# Recognition of a Reinekea chalcone isomerase domain by a minibinder

The target was a chalcone isomerase domain-containing protein from Reinekea.

Target sequence: MIILIAVKSHLVYAADACETPPLLVGSSSLKVWLWDVYDVELKTTDGAYQRGIYPLQLEVTYKRAFSKKDLLSETQKQWQRFDLDAQQEQRWLQELNVFWPDISKQDRLRFQICADQTSRFFYNDRAIGRIEDPMFGDYFSLIWLDLDGPFPDMTRELIAQN

Starting minibinder: SLLEELKEAVDDVKYDDPEDLFDKLREFFNEHPDKIFPESKKLSLEDLKKKFRKIYDEHKDEPFGGMPAVVKYVQDEIEEAEKQ

Predicted complex (target, then binder):
């Protein structure tokens, strides 16, 4: 009676957990006073956003230059309202530090949360890194997608809410 | 307009390079001495930088830091001057 089941390790049959989602949910631009900072768009499988439903993709097209240090500093600031575990936050910042580049004007940084809840980063369409922890993808996406965040008009446009 | 000229003057300042921002704002004021801060024509360059640095420091922990707050201060002064 045993069986059977095969430990089928057909990686060929596994769906690509991190295909770019096909449908635009919304797009917006971040402006901080007179500075145009970036354009951003959100894509999902069905064109709607719900927290915890993946895959999703955020693509940021920068209008200003930022160093890697700037990106890390802003990420840490944006995470402050979430009261994250400090050791986990520092581990995530260290992972980002390994692969995030300096950003020039018109560079694109694309972030995907995959169906398996791991995360991927692309710089000008080149894959630059991944982060396995599903909590990372959740809290990183909330930088843009949390209606209680500092830029609620941007968030509403991104998630197609009035 | 004066706000468009301000936007161009600070467009290429790198994030978190406040000395470059302050220098570009100083140059902007030198090009517009009577239009924005009639009283500020009496401020030394050093006094202007002290004011900008204070604003920068007070806001550096906000999203995108104290650099936008310094630019906002200048924008607000231009808009106030235009009401008069």
């Amino acid at each position: 009676m045993i069986i059977l089941i095969a430990v089928k390790s057909h990686l060929v049959y596994a769906a690509d957990a991190c295909e770019t989602p096909p449908l635009l949910v919304g797009s917006s631009s971040l402006k901080v006073w007179l500075w145009d900072v970036y354009d951003v768009e959100l894509k999902t499988t069905d064109g709607a956003y719900q927290r915890g439903i993946y895959p999703l993709q955020l693509e940021v097209t920068y209008k200003r230059a930022f160093s890697k240090k700037d990106l890390l500093s802003e990420t840490q600031k944006q995470w402050q309202r979430f009261d994250l575990d400090a050791q986990q936050e520092q581990r995530w910042l260290q992972e980002l530090n390994v692969f995030w580049p300096d950003i020039s004007k018109q560079d694109r940084l694309r972030f995907q949360i995959c169906a398996d809840q791991t995360s991927r980063f692309f710089y000008n369409d080149r894959a630059i890194g991944r982060i396995e922890d599903p909590m990372f993808g959740d809290y990183f996406s909330l930088i843009w997608l949390d209606l209680d965040g500092p830029f609620p008009d941007m968030t509403r446009e991104l998630i197609a809410q009035n | 307009s004066l706000l468009e000229e301000l936007k161009e003057a600070v467009d290429d300042v790198k994030y978190d390079d406040p000395e470059d921002l302050f220098d570009k704002l100083r140059e902007f004021f030198n090009e517009h001495p009577d239009k924005i801060f009639p009283e500020s024509k009496k401020l030394s360059l050093e006094d202007l930088k002290k004011k900008f640095r204070k604003i920068y420091d007070e806001h550096k922990d906000e999203p995108f830091g104290g650099m936008p707050a310094v630019v906002k201060y200048v924008q607000d002064e231009i808009e106030e001057a235009e009401k008069q």

All structures and binding effects described here were inferred by computation, not observed in experiments.

## The binder's loops and the fourth helix

With F64S/P68S, the starting design was predicted to remain the better binder. The binder's loop residue F64 had lain against target L30, V32, V37, F66, E74 and F151, with a backbone hydrogen bond to E74, whereas serine held no lasting contact. In the binder's fourth helix, position 68 exchanged target V32 and W35 for W33, and the binder shifted on the target. Removing a large ring from a mostly nonpolar site was a likely cost, although the two edits were not separated.

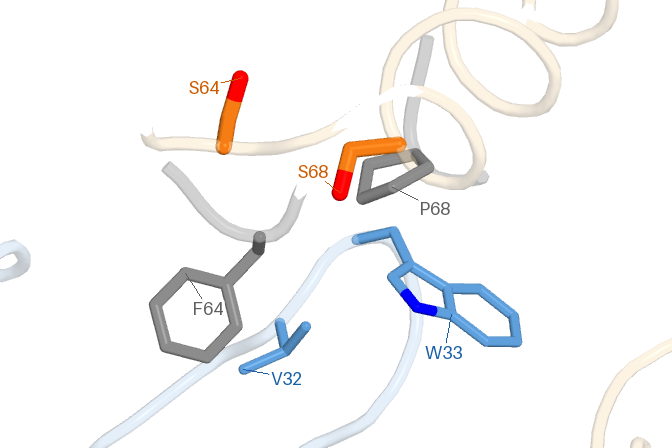
F64S/P68S near target V32 and W33, with the old binder laid onto the new pose; old side chains are gray, new ones orange and target residues blue. These views use one predicted model apiece and draw its polar contacts as dashes; the text goes by what most predictions agree on, which may be fewer bonds.

Variant F64I/P68T showed a loss in computed affinity. The binder's T68 preserved proline's contacts with target V32 and W35. I64 kept V32, E74 and F151, along with the backbone bond, but no longer reached target L30, V37 or F66. A shorter, branched side chain probably filled this site less well than a ring, though threonine may have contributed to the loss.

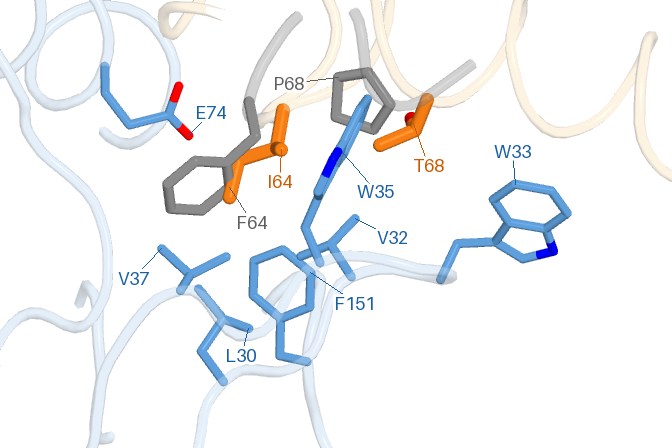
F64I/P68T with target L30, V32, W33, W35, V37, E74 and F151.

The predicted outcome of Y15R was weaker engagement of the target. The binder's loop residue Y15 had rested on target F66 and D70 and hydrogen-bonded to E74. Arginine retained those neighbors, formed a salt bridge with E74 and bonded to the backbone of D70, but it also brought positive charge close to target K77. Repulsion and the missing aromatic ring may have outweighed the new polar contacts.

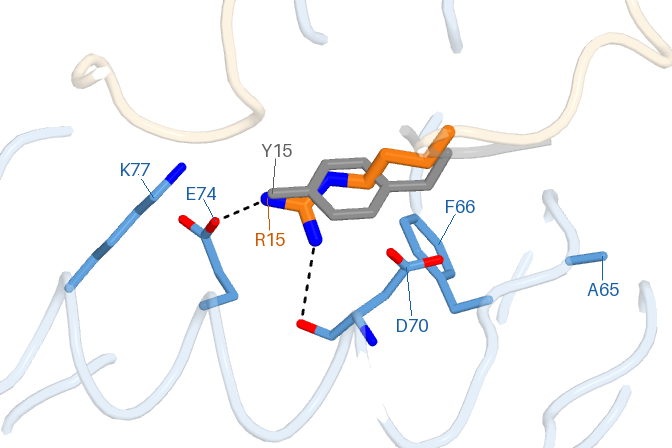
Y15R with target A65, F66, D70, E74 and K77.

When the binder carried P63R, its modelled affinity fell. This loop proline had lain against target P150 and F151. Arginine kept F151 but left P150, reaching Q78 and forming a salt bridge with E74, while the binder's K60 lost its backbone bond to target K77. An exposed salt bridge was perhaps poor compensation for proline's rigidity and compact nonpolar surface.

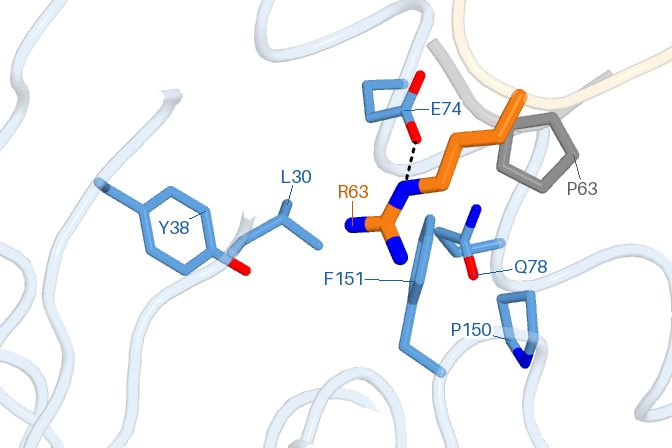
P63R with target L30, Y38, E74, Q78, P150 and F151.

With P68M, the design was expected to bind about as well as before. The binder's methionine kept proline's contacts with target V32 and W35 and added W33. A flexible nonpolar chain seemed acceptable beside these tryptophans, but the extra contact brought no evident advantage. The starting sequence remained the working design.

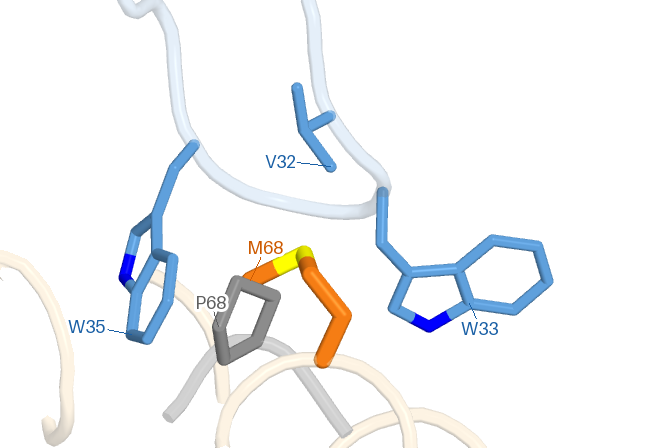
P68M with target V32, W33 and W35.

## The first helix and the adjoining loops

Variant V10L showed a gain in predicted affinity and became the working design. In the binder's first helix, the backbone hydrogen bond at position 10 moved from target R64 to W35. Elsewhere, binder D16 no longer lay close to the like-charged target D70. Both changes had also appeared in variants that did not improve, so the contacts left the gain unexplained. Leucine's greater preference for helices, compared with valine's, may have helped.

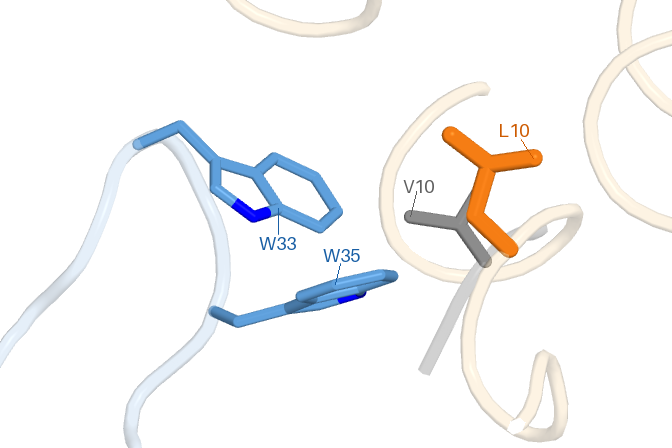
V10L with target W33 and W35.

The computed outcome of Y15L/E39G was a loss, and neither edit was kept. The binder's L15 touched target W35 and F66 but gave up tyrosine's contact with D70 and its hydrogen bond to E74. Binder L10 also lost its bond to target W35. Position 39 had no persistent contact with the target as either glutamate or glycine, so any effect there was presumably indirect.

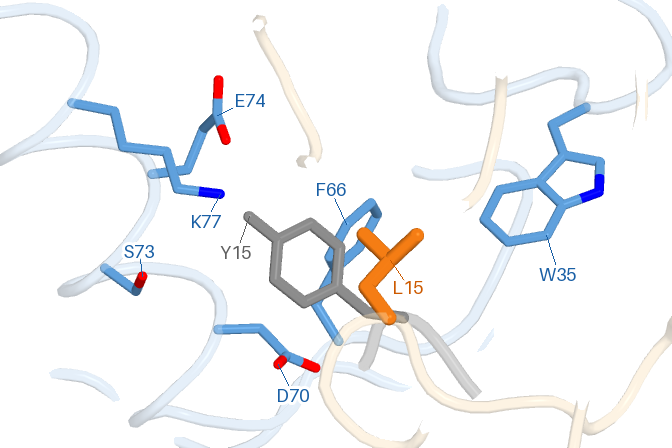
Y15L with target W35, F66, D70, S73, E74 and K77.

When the binder carried Y15L alone, its predicted affinity also fell, so E39G was not needed for a loss. Leucine again lay against target W35 and F66 without bonding to E74, and binder D16 again approached target D70. Together with Y15R, this suggested that the site favored tyrosine's combination of a flat ring and an uncharged hydrogen-bonding tip. Each replacement had only part of that chemistry.

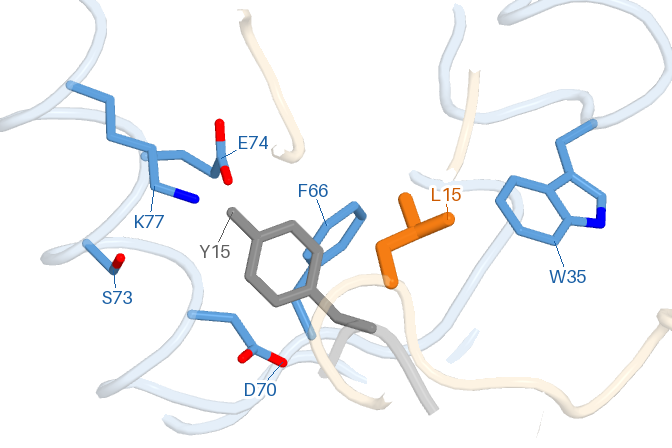
Y15L with target W35, F66, D70, S73, E74 and K77.

With D11W/P63N, the working design was predicted to remain the better binder by a wide margin. The variant could not be placed reliably on the target, so its contacts were unknown. In the first helix, binder D11 had formed a salt bridge with target K105 and a backbone bond to R64, while binder P63 had touched target Q78, P150 and F151. Tryptophan removed a complementary charge and asparagine removed a rigid nonpolar ring; either could have been responsible.

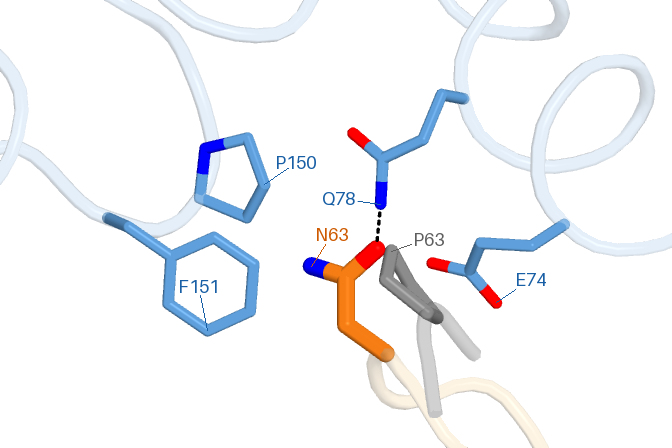
P63N with target E74, Q78, P150 and F151.

## The patch around target V32 and W33

Variant F64Y gave a gain in modelled affinity and joined V10L in the working design. The binder's tyrosine kept target L30, V32, V37 and F151 and the backbone bond to E74, although it no longer packed against F66 or E74. Farther away, binder D12 gained a salt bridge with target K105, binder K14 met target A65, and the backbone bond of binder L10 returned to target R64. No hydrogen bond from the new hydroxyl was evident, so the benefit may have come from a small adjustment of the whole interface around a retained aromatic ring.

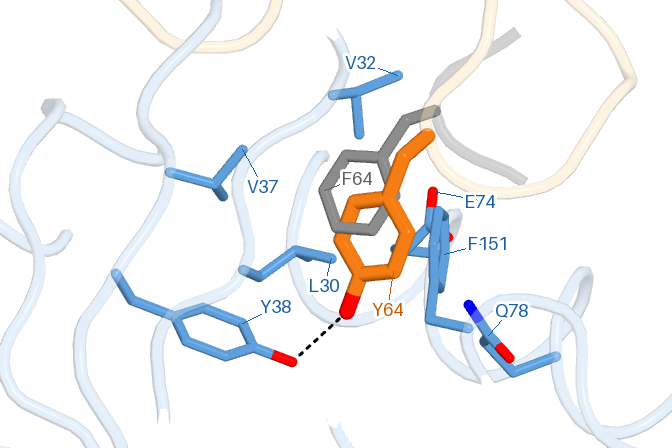
F64Y with target L30, V32, V37, Y38, E74, Q78 and F151.

The predicted outcome of P68W/K72M was a large loss, and no dependable binding arrangement emerged. In the fourth helix, binder P68 had touched target V32 and W35, and binder K72 had lain against target W33. Tryptophan may have been too bulky for a place that accepted methionine. Alternatively, the lysine may have mattered, since its long chain and positive tip can suit a tryptophan ring.

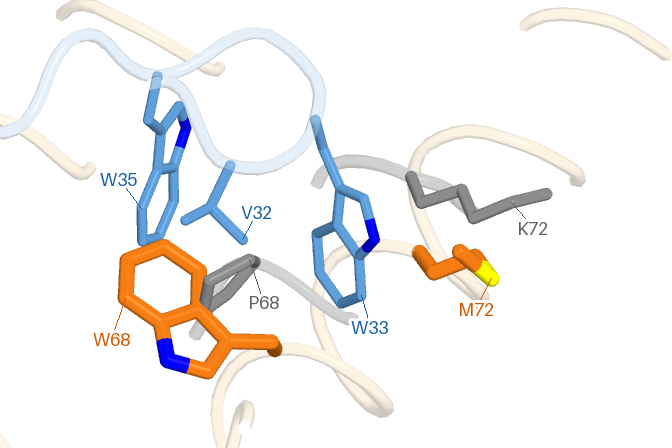
P68W/K72M with target V32, W33 and W35.

When the binder carried Y64E/M67I, its expected affinity fell sharply, and its position on the target was again uncertain. Glutamate replaced the binder's aromatic ring with a negative charge, at a site that had been mostly nonpolar and close to target E74. Isoleucine put a shorter, branched chain where binder M67, in the fourth helix, had met target W35. The charge seemed the likelier problem, but the edits were not tested apart.

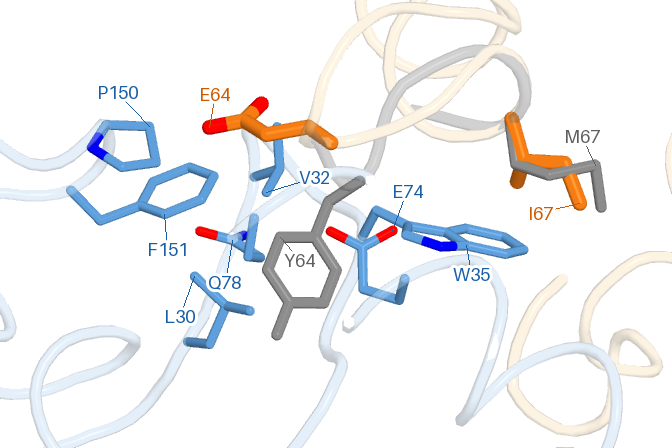
Y64E/M67I laid onto the earlier design's pose, with target L30, V32, W35, E74, Q78, P150 and F151.

With Y64R/P68L, the design was predicted to bind far less well than the working design. The binder's R64 formed a salt bridge with target E74 and touched F151, but abandoned L30, V32 and V37. Binder L68 left target V32 and W35 for W33. The binder shifted as a whole, and its first helix changed partners too. As in Y15R and P63R, a salt bridge to target E74 did not secure a gain; here the lost nonpolar packing at both positions offered a plausible reason.

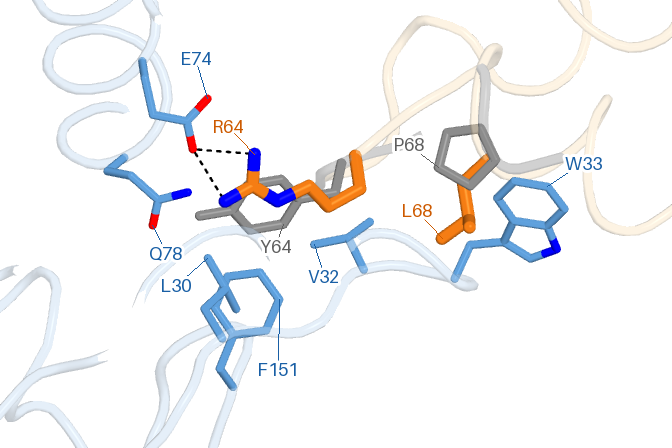
Y64R/P68L with target L30, V32, W33, E74, Q78 and F151, the old binder laid onto the new pose.

Variant P68G showed a loss in computed affinity and was also set aside. The binder's glycine made a backbone hydrogen bond to target W33 but had no side chain to cover V32 and W35. Since methionine had been tolerated, the position seemed to need nonpolar surface more than proline itself. Glycine may also have loosened the helix.

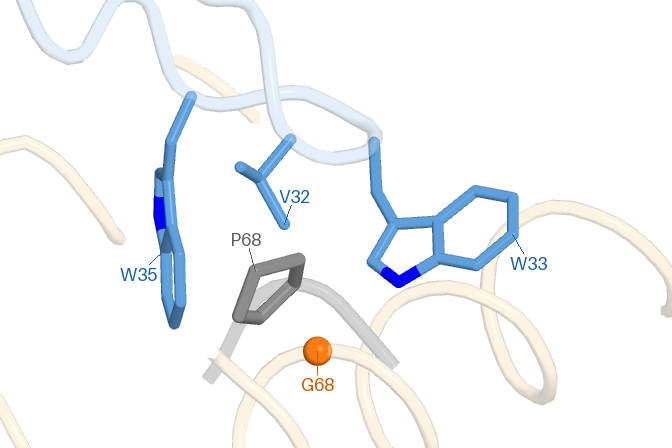
P68G with target V32, W33 and W35.

## The flanks of the interface

The modelled outcome of K72M/Q75L was a large loss. In the fourth helix, binder L75 still touched target L34, as glutamine had, but binder M72 failed to keep lysine's contact with target W33. The salt bridges from binder K7 to target D36 and from binder D12 to target K105 also disappeared. K72M had now featured in two large losses, which cast suspicion on it without isolating it.

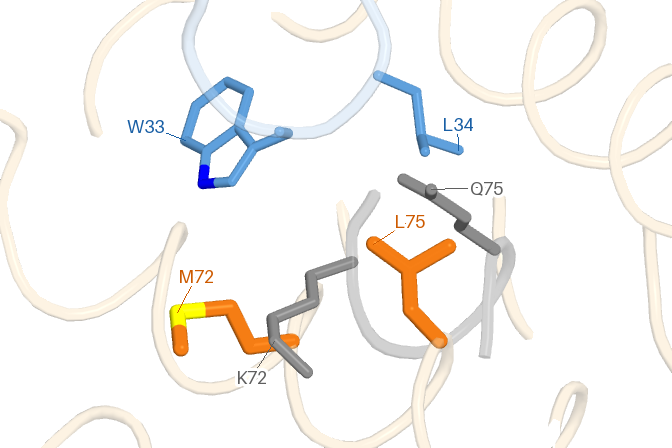
K72M/Q75L with target W33 and L34.

When the binder carried K14P/D61W, its predicted affinity rose, and both edits were kept. Neither loop residue made much contact. Binder K14 had rested on target A65, whereas proline only grazed W35, R64 and A65, and binder position 61 merely brushed target K77 before and after. Nearby, binder E62 gained a backbone bond to target K77 and binder P68 reached target W33, while binder L6 left target L34. The edits may have acted through loop shape, with proline restricting the backbone, but neither could be credited alone.

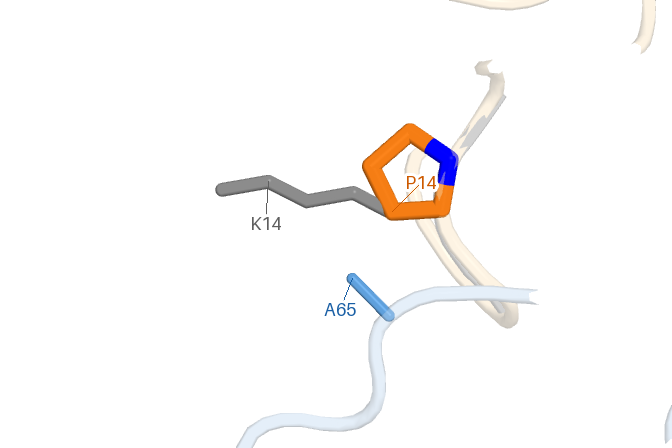
K14P with target A65.

## What the target asked of a binder

The best design carried V10L/K14P/D61W/F64Y. It was predicted to bind far better than the starting design, and its interface was modelled with confidence.

Final sequence: SLLEELKEALDDVPYDDPEDLFDKLREFFNEHPDKIFPESKKLSLEDLKKKFRKIYDEHKWEPYGGMPAVVKYVQDEIEEAEKQ

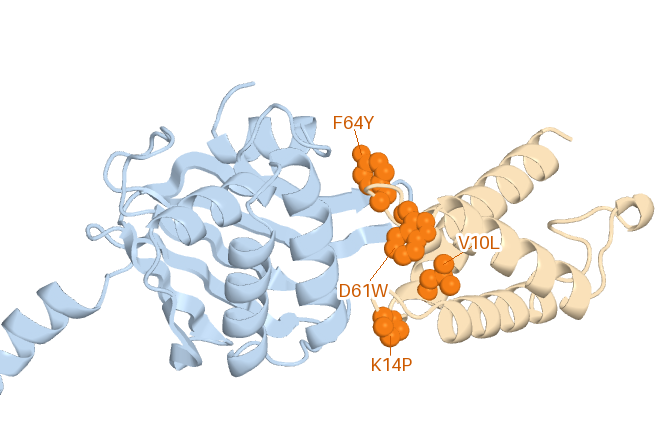
The whole final complex, with the target pale blue, the binder pale orange and side chains that differ from the start shown as orange spheres.

The predictions favored two aromatic anchors on the binder. Position 64, against target V32 and F151, did best with tyrosine, followed by phenylalanine. Position 15 favored tyrosine over arginine or leucine, covering target F66 and bonding to E74. Proline suited binder position 63 beside target P150, and position 68 accepted proline or methionine against target V32, W33 and W35. Leucine was preferred to valine at position 10, and the P14/W61 pair helped despite little direct contact.

The best design also retained binder M67 and V71 against target W35, K72 against W33 and Q75 against L34. Its charges complemented the target's, with binder K7 facing D36 and binder D11 and D12 facing K105, although none of these residues was tested singly.

The predictions argued against trading ring packing for a salt bridge to target E74, and against glycine at binder position 68. With less certainty, because the edits came in pairs, they also disfavored small, branched or charged residues at 64, tryptophan at 68, and replacement of D11 or K72.